# Side-chain swaps in a minibinder against Imm1

The target was the immunity protein Imm1 from Actinopolymorpha, possibly one domain of it. The site comprised a face of beta strands and its surrounding loops, against which a 68-residue helical binder lay mainly through its third helix.

Target sequence: MADEPERPPDRFVLAYGDGPEMAEVSNVEELDALLDRITGEARADQCPCGVHIRTEAEWDGPRMSLGIGRDFSYLTFMTWHVDGDLDPGKPTEWWCGNDRGEIPAHRGIPVQTAREAAREFVRTGDLPTNVAWADNEASP

Starting binder: STKALVRRLKILLKLAKKSKEIAEIVYEISDEEYKELRKSSSPSDPDYEYMVSLFIDFLDKIQKLIEQ

The two are predicted to dock like this:
């Protein structure tokens, strides 16, 4: 087989909001539309949301999370995170499925940066390349 | 560790596939563990988001087995 086209991921599953809700997307256009809707809902309810995205094929496969509903976001992929300075320098709260979670200080990044990473993930199924990843386990 | 969590959840999934009754027990136990993870609300666990995402997907999968 001299030339094989890359095998793109078929679909991605997002978990967000109450319940949480589960939705599938298969391209960047669908992803952006859904994230826009989640943003509107999170702001209207004053309830910033943790959004969890994985490839559809494997429940335990590659996955990322990002924050939606504040003027900044956070971003994780598997056991990696992105450091940032747009948060208030203390842990920030985010919700999914009526459950509160906290993200450590110094993880705030631009919302557009986090969403670009999500777009790359949906296009490729792989680790986004627009940010510098830090290993969670490298923390003391 | 997250590797240990994934390994344990895979074992529980194999058990849940044996019968609806086992799947219901697995769901109850795993849901309780998930709720305890969320109650901690501690930002110090470095893999919190990864574990939350895994539990959400695991519980969804077990629920679907129960409904079949």
């Amino acid at each position: 087989m001299a030339d094989e086209p890359e095998r793109p991921p078929d679909r991605f599953v997002l978990a967000y909001g109450d319940g949480p809700e589960m939705a599938e997307v298969s391209n960047v256009e669908e992803l952006d539309a859904l994230l826009d809707r989640i943003t509107g809902e999170a702001r209207a309810d004053q309830c910033p949301c943790g959004v969890h995205i994985r490839t559809e094929a494997e429940w335990d496969g590659p996955r990322m999370s990002l924050g939606i509903g504040r003027d900044f976001s956070y971003l994780t992929f598997m056991t990696w995170h992105v450091d940032g300075d747009l948060d208030p320098g203390k842990p920030t709260e985010w919700w999914c499925g009526n459950d509160r979670g906290e993200i450590p200080a110094h993880r705030g990044i631009p919302v557009q940066t986090a969403r670009e990473a999500a777009r790359e993930f949906v296009r490729t199924g792989d680790l986004p390349t627009n940010v510098a990843w830090a290993d969670n386990e490298a923390s003391p | 560790s997250t590797k240990a969590l994934v390994r344990r959840l895979k074992i529980l999934l194999k058990l849940a596939k044996k019968s609806k009754e086992i799947a219901e027990i697995v769901y109850e136990i795993s849901d309780e563990e998930y709720k305890e993870l969320r109650k901690s609300s501690s930002p110090s666990d470095p893999d919190y988001e990864y574990m939350v995402s895994l539990f959400i997907d695991f519980l969804d999968k077990i629920q679907k087995l129960i409904e079949q």

No affinity experiments support what follows; the structures and binding outcomes alike were computed. Every swap was made in the binder, and each mutant was built from and compared with the best design so far, called the current lead.

## 1. Arginine 38 to lysine

The predicted effect of arginine 38 to lysine on binding was negative. From helix 2, Arg38 had hydrogen-bonded to the backbone of target Cys96 and Asp99. Lysine still lay against Asp99 and formed a salt bridge with it, but lost the backbone bonds, which arginine's branched guanidinium group was presumably better shaped to make.

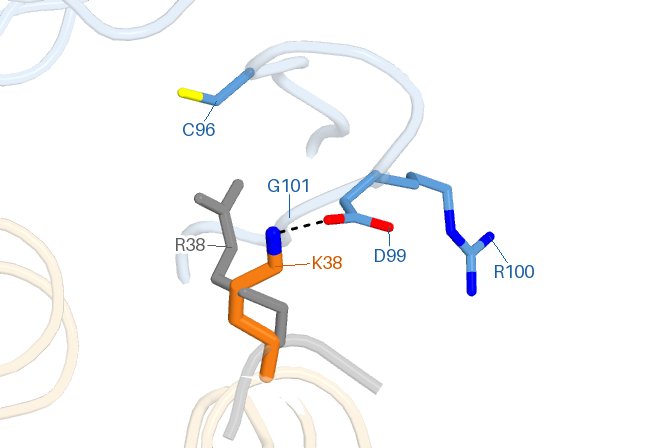
Arginine 38 (gray, old) to lysine (orange, new), with target Cys96, Asp99, Arg100 and Gly101 in blue. Each close-up shows one of several predicted models, with close polar atoms joined by dashes; the text follows the consensus of the predictions, so the two can differ.

## 2. Valine 6 to alanine and glutamate 49 to aspartate

Carrying valine 6 to alanine and glutamate 49 to aspartate, the design was predicted to bind more weakly than the current lead. Val6 in helix 1 had only grazed target Asp60, and alanine made no lasting contact. In helix 3, the shorter Asp49 kept the hydrogen bond to target Tyr74 but exchanged packing on Thr76 and Ile103 for Ser65. The cost could not be assigned to either swap.

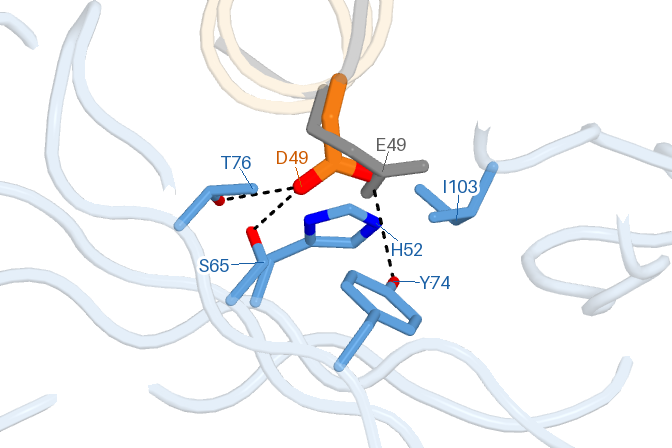
Glutamate 49 to aspartate, with target His52, Ser65, Tyr74, Thr76 and Ile103.

## 3. Lysine 10 to tyrosine

The lysine 10 to tyrosine mutant showed reduced binding in the model. Lys10 in helix 1 had formed a salt bridge with target Asp60, whereas uncharged tyrosine merely brushed Trp59 and Asp60. Binder Pro43 also left target Pro104. The ring apparently gained too little packing to replace the charge pair.

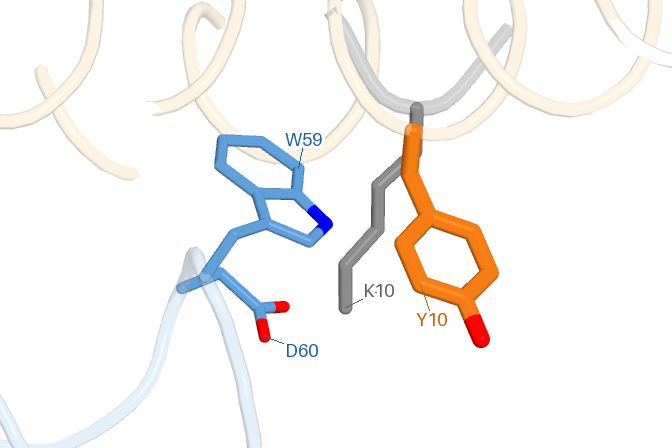
Lysine 10 to tyrosine, with target Trp59 and Asp60.

## 4. Leucine 13 to lysine and serine 53 to aspartate

The computed effect of leucine 13 to lysine with serine 53 to aspartate was strongly negative. Leu13 had rested on target Trp59, while Ser53 had packed against His52 and hydrogen-bonded to Arg63. The mutant could not be placed reliably on the target. Either new charge might have disrupted a close fit.

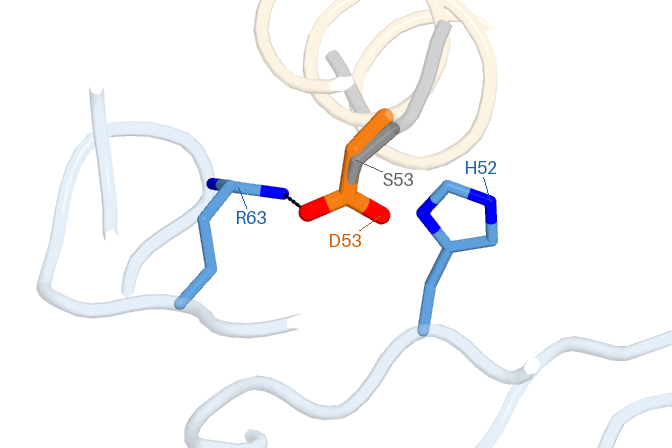
Serine 53 to aspartate, with target His52 and Arg63.

## 5. Glutamate 49 to leucine

With glutamate 49 changed to leucine, the binder was expected to be weaker than the current lead. Leucine still touched target Tyr74 but could not hydrogen-bond to its hydroxyl, and the packing on Thr76 and Ile103 disappeared. A polar tip seemed to suit this spot better than a hydrocarbon.

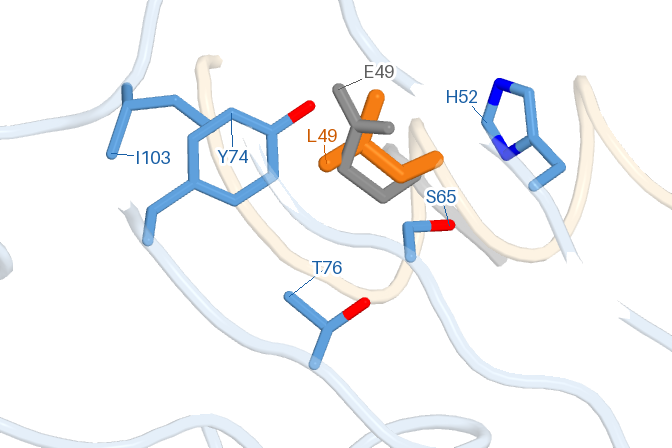
Glutamate 49 to leucine, with target His52, Ser65, Tyr74, Thr76 and Ile103.

## 6. Proline 46 to alanine

The proline 46 to alanine mutant showed greatly reduced predicted binding. At the start of helix 3, Pro46 had packed against target Asn136 and hydrogen-bonded to it through the backbone. With alanine, no dependable complex emerged. Proline's ring restricts the backbone, so the swap may have cost local rigidity as well as contact.

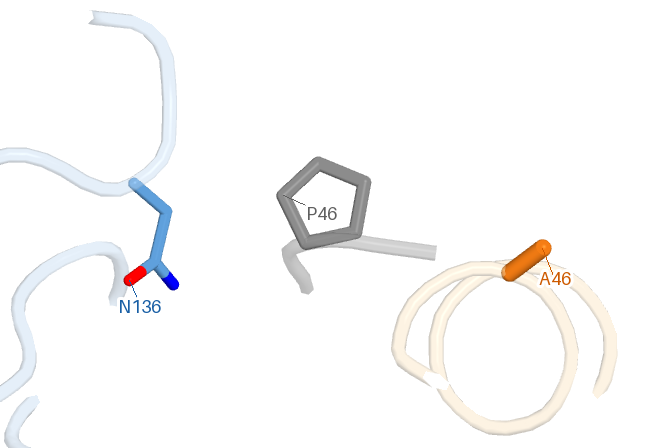
Proline 46 to alanine, overlaid on the earlier design's pose, with target Asn136.

## 7. Leucine 54 to alanine

The modelled effect of leucine 54 to alanine was strongly negative. Leu54 in helix 3 had packed against target Trp59 and Asp60, but alanine scarcely reached Trp59 and Arg63. Binder Lys10 moved onto Trp59, while binder Glu49 left target Thr76. A methyl group was probably too small to fill the space beside the tryptophan.

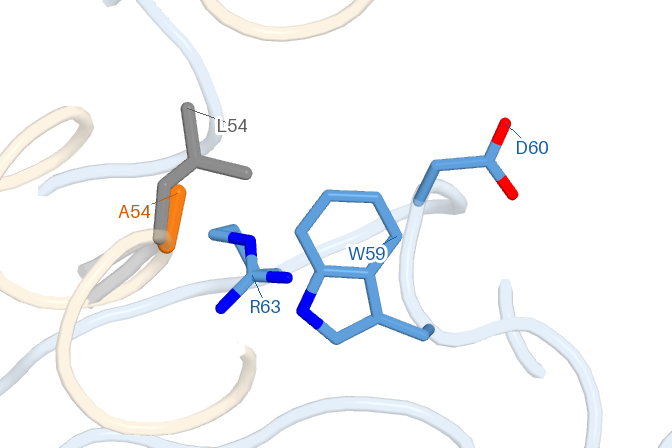
Leucine 54 to alanine, with target Trp59, Asp60 and Arg63.

## 8. Proline 46 to glutamate

Carrying proline 46 to glutamate, the design was predicted to bind far more weakly than the current lead. Its placement was again uncertain, leaving no trustworthy picture of the contact with target Asn136. A small neutral residue and a longer charged one had fared alike, which pointed to proline's own shape as the useful feature.

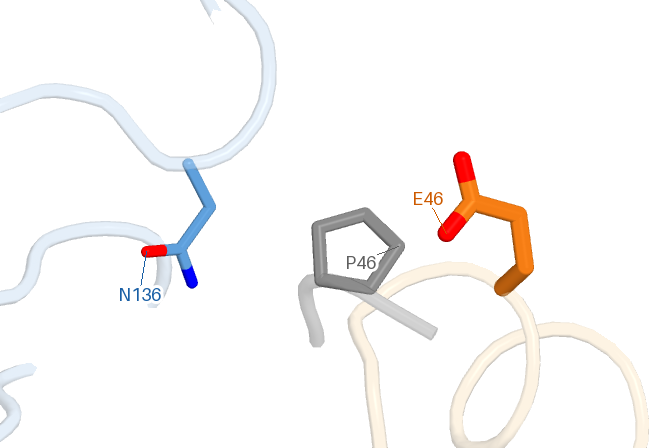
Proline 46 to glutamate, overlaid on the earlier design's pose, with target Asn136.

## 9. Tyrosine 50 to asparagine

The tyrosine 50 to asparagine mutant showed sharply reduced computed binding. Tyr50 in helix 3 had lain across target Arg63, Met78 and Thr79. Asparagine no longer reached Thr79, and nearby binder Asp47 lost its packing on Thr79 and its hydrogen bond to Asn136. The broad ring probably helped seat this whole end of the helix.

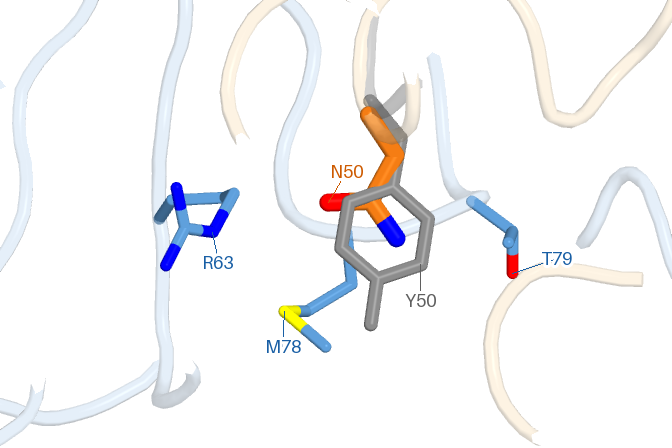
Tyrosine 50 to asparagine, with target Arg63, Met78 and Thr79.

## 10. Arginine 38 to leucine and leucine 54 to valine

The predicted effect of arginine 38 to leucine with leucine 54 to valine was strongly negative. Leu38 touched target Asp99 but could not make arginine's hydrogen bonds. The shorter Val54 packed on target Arg63 instead of Trp59 and Asp60, and binder Pro43 left target Pro104. Both swaps removed interactions, so their shares remained unknown.

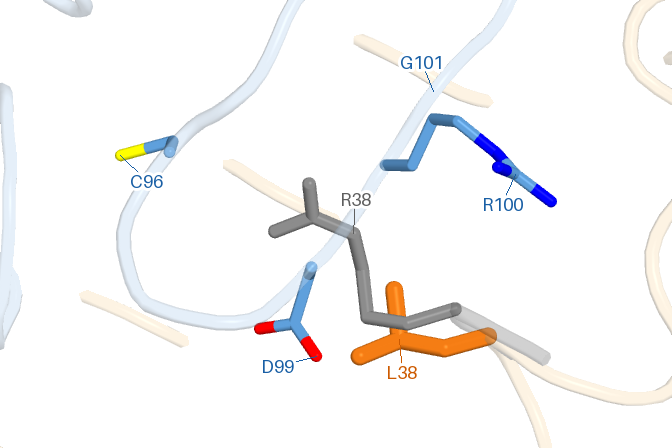
Arginine 38 to leucine, with target Cys96, Asp99, Arg100 and Gly101.

## 11. Leucine 9 to glutamine

With leucine 9 changed to glutamine, the binder was expected to be much weaker than the current lead. Leu9 in helix 1 had been part of the nonpolar cluster around target Trp59, and the mutant found no convincing binding position. A polar amide may have disturbed that cluster or the packing of the binder's own helices.

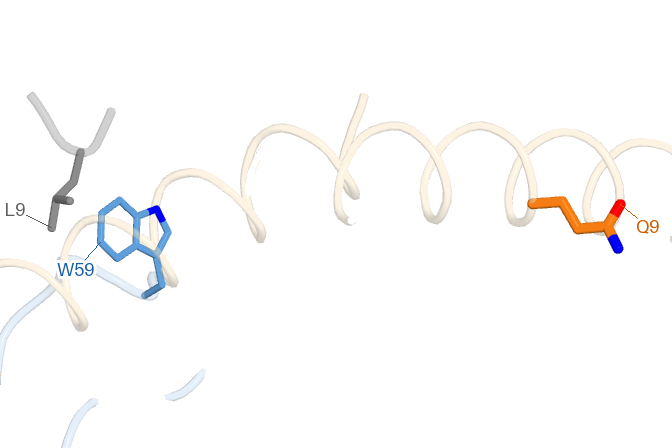
Leucine 9 to glutamine, overlaid on the earlier design's pose, with target Trp59.

## 12. Leucine 54 to glutamine

The leucine 54 to glutamine mutant showed greatly reduced binding in the model. Glutamine still reached target Trp59 but lost Asp60. Binder Phe58 left Trp59 as Lys10 moved onto it, and binder Lys61 approached the like-charged target Arg54. Together with the alanine result, this suggested that the position needed both bulk and nonpolar character.

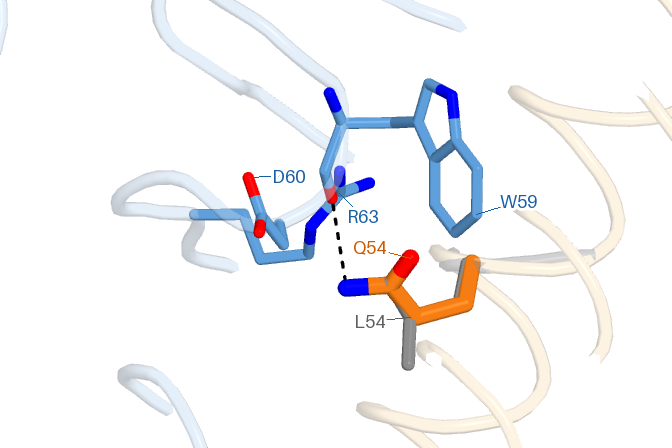
Leucine 54 to glutamine, with target Trp59, Asp60 and Arg63.

## 13. Aspartate 57 to glycine

The computed effect of aspartate 57 to glycine was positive. Asp57 in helix 3 had formed salt bridges with target Arg54 and Arg63, whereas glycine made only glancing contact with Arg54 and Trp59. However, new packing appeared along the helix: binder Val52 on target His52, binder Ser53 on target Arg63, and binder Ile56 on target Ala15. Removing the side chain may have let the helix settle closer, outweighing the lost salt bridges and glycine's usual cost to helix stability. This mutant became the current lead.

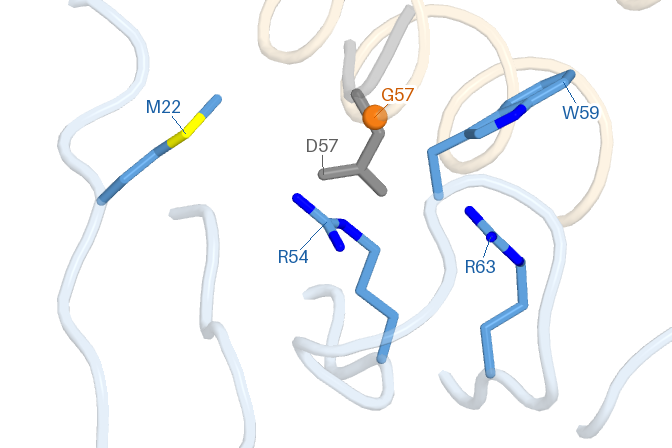
Aspartate 57 to glycine, with target Met22, Arg54, Trp59 and Arg63.

## 14. Serine 44 to glycine and lysine 61 to histidine

Carrying serine 44 to glycine and lysine 61 to histidine, the design was predicted to bind more strongly than the current lead. Ser44, in the loop before helix 3, had made no stable contact, but the Gly44 backbone hydrogen-bonded to target Arg107. His61 packed on target Trp59, as lysine had.

The binder also shifted. Its Thr2 reached target Thr79, and its Arg38 traded packing on Asp99 for a salt bridge and a hydrogen bond to the backbone at target Asp18. Binder Pro46 lost its hydrogen bond to Asn136, and binder Glu49 left Ile103. Glycine's flexibility may have allowed this rearrangement, though neither swap was tested alone. Both were carried forward in the new lead.

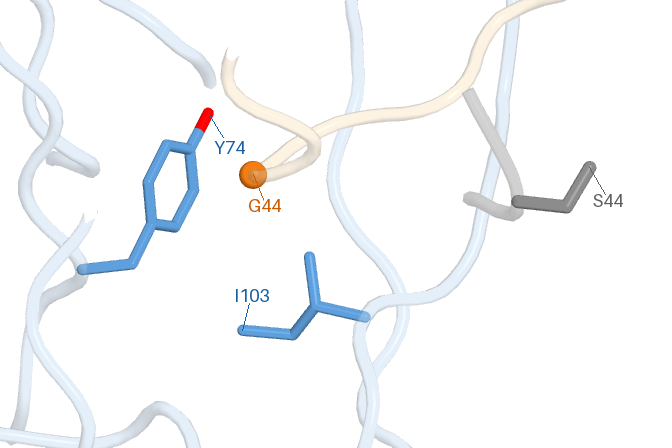
Serine 44 to glycine, with the old binder overlaid on the new pose, beside target Tyr74 and Ile103.

## 15. Tyrosine 50 to phenylalanine and leucine 54 to phenylalanine

The mutant combining tyrosine 50 to phenylalanine and leucine 54 to phenylalanine showed essentially unchanged predicted binding. Phe50 still covered target Arg63, Met78 and Thr79, and Phe54 still met Trp59 and Asp60. Binder Lys10 gained packing on target Asp60, while binder Leu9 left Trp59. The tyrosine hydroxyl seemed dispensable and a larger nonpolar group acceptable at 54, at least in combination. The current lead was retained.

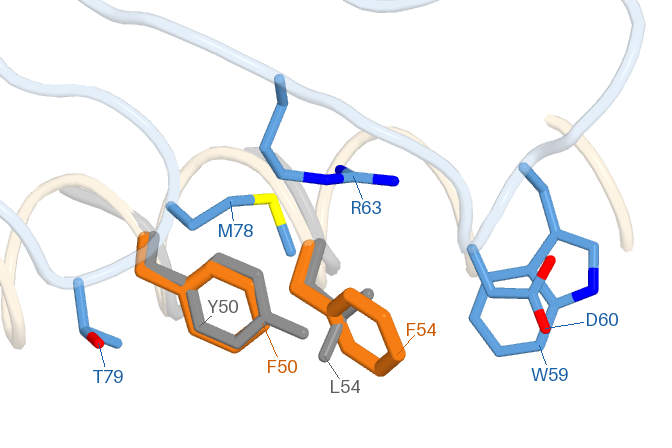
Tyrosine 50 and leucine 54 to phenylalanine, with target Trp59, Asp60, Arg63, Met78 and Thr79.

## 16. Arginine 38 to serine

The modelled effect of arginine 38 to serine was roughly neutral. Arg38 had been engaging target Asp18, Cys96 and Asp99. Serine made only a hydrogen bond to Asp99, but binder Tyr48 now packed on Cys96, perhaps compensating. Arginine was therefore replaceable in the shifted pose, although lysine had been unfavorable in the original one. The current lead kept Arg38.

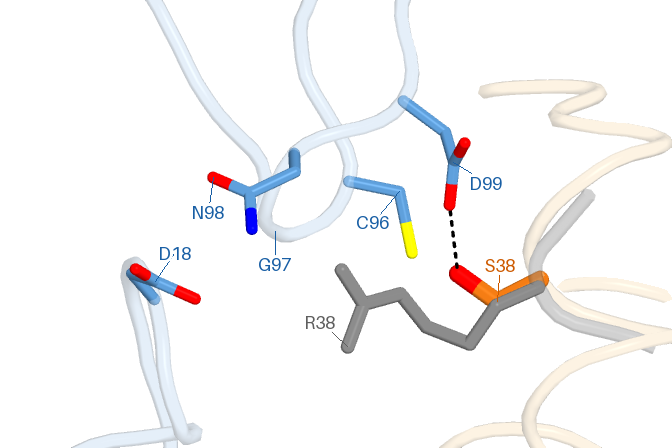
Arginine 38 to serine, with target Asp18, Cys96, Gly97, Asn98 and Asp99.

## 17. Proline 43 to lysine and glycine 57 to isoleucine

With proline 43 to lysine and glycine 57 to isoleucine, the binder was expected to be far weaker than the current lead. Pro43 in the loop had nestled among target Tyr74, Trp94, Gly101, Glu102 and Ile103, while Gly57 had lightly touched Arg54 and Trp59. No reliable complex was obtained. Either a charge in proline's largely nonpolar niche or renewed bulk at 57 could have been responsible.

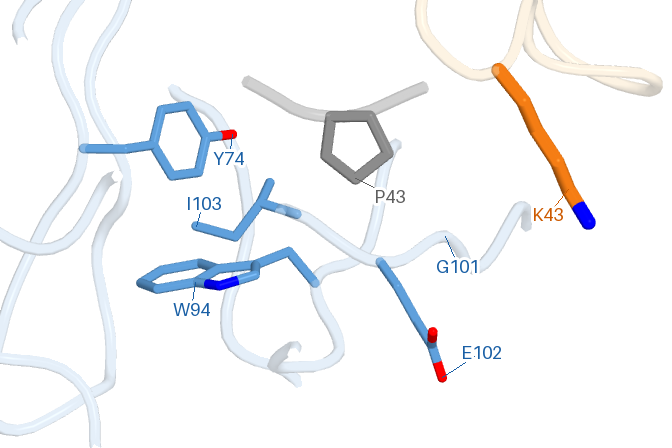
Proline 43 to lysine, overlaid on the earlier design's pose, with target Tyr74, Trp94, Gly101, Glu102 and Ile103.

## 18. Glycine 44 to valine and aspartate 45 to arginine

The mutant combining glycine 44 to valine and aspartate 45 to arginine showed sharply reduced computed binding. Gly44 had hydrogen-bonded to target Arg107, and Asp45 had just skimmed Asn136. The mutant's position on the target was unresolved. Branched valine may have strained the loop, or the charge reversal may have disturbed it.

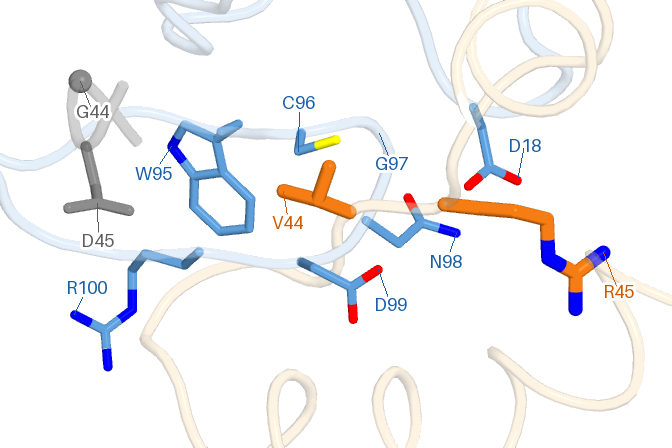
Glycine 44 to valine and aspartate 45 to arginine, overlaid on the earlier design's pose, with target Asp18 and Trp95 through Arg100.

## 19. Glutamate 49 to aspartate

The predicted effect of glutamate 49 to aspartate alone was about neutral. Aspartate kept contact with target Ser65 and gained His52, but lost Thr76 and the Tyr74 hydrogen bond. Binder Tyr48 gained target Cys96, while binder Pro43 left Glu102 and Ile103. The Tyr74 bond was thus apparently dispensable in this setting. Because the lead had changed since mutant 2, the result did not prove that valine 6 to alanine caused that earlier decline. Glu49 was retained.

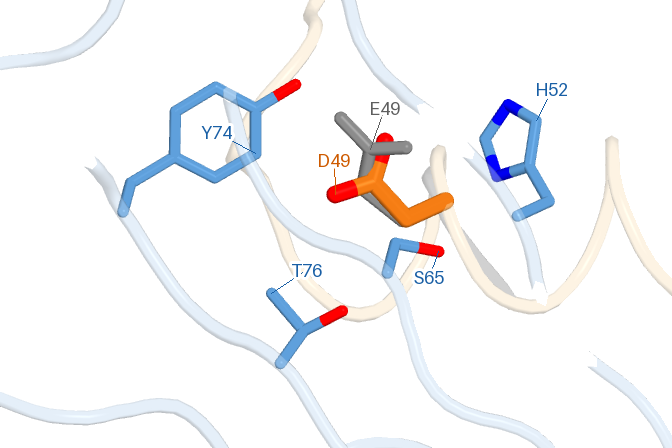
Glutamate 49 to aspartate, with target His52, Ser65, Tyr74 and Thr76.

## What the target wanted

The best design was mutant 14, carrying aspartate 57 to glycine, serine 44 to glycine and lysine 61 to histidine. It was predicted to bind far better than the starting binder, and its interface was modelled with confidence.

Final binder: STKALVRRLKILLKLAKKSKEIAEIVYEISDEEYKELRKSSSPGDPDYEYMVSLFIGFLDHIQKLIEQ

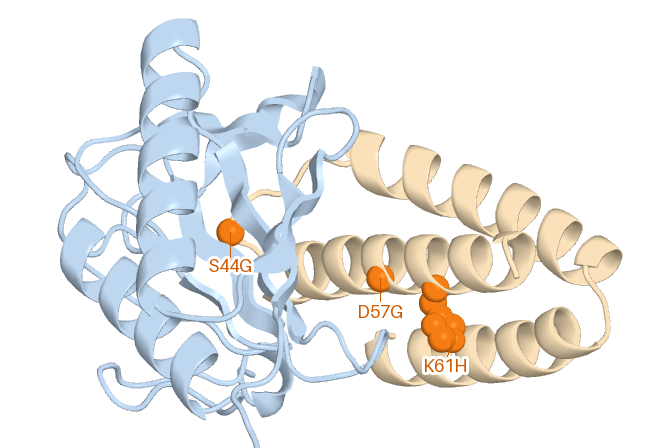
The final complex, with the target in pale blue, the binder in pale orange, and side chains that differ from the start as orange spheres.

The predictions favored a nonpolar cradle for target Trp59, built from binder Leu9, Leu13, Leu54 and Phe58, with Lys10 alongside to pair with target Asp60. Binder position 54 needed a sizeable hydrophobic side chain, and position 50 an aromatic ring across target Arg63, Met78 and Thr79. Proline was favored at 46 near target Asn136, and glycine at 57, even at the expense of salt bridges.

Support for binder Pro43, Gly44, Ser53 and His61, like that for Leu13, came only from contacts and paired swaps. The final design accepted either acidic residue at 49, and arginine or serine at 38.

The changes to avoid, according to the predictions, were small or polar residues in the tryptophan cradle, loss of the ring at 50, replacement of Pro46, loss of the charge at 10 and, in the starting pose, lysine at 38 or leucine at 49. Added bulk at 57 or in the loop before helix 3 also warranted caution, though it was tested only in pairs.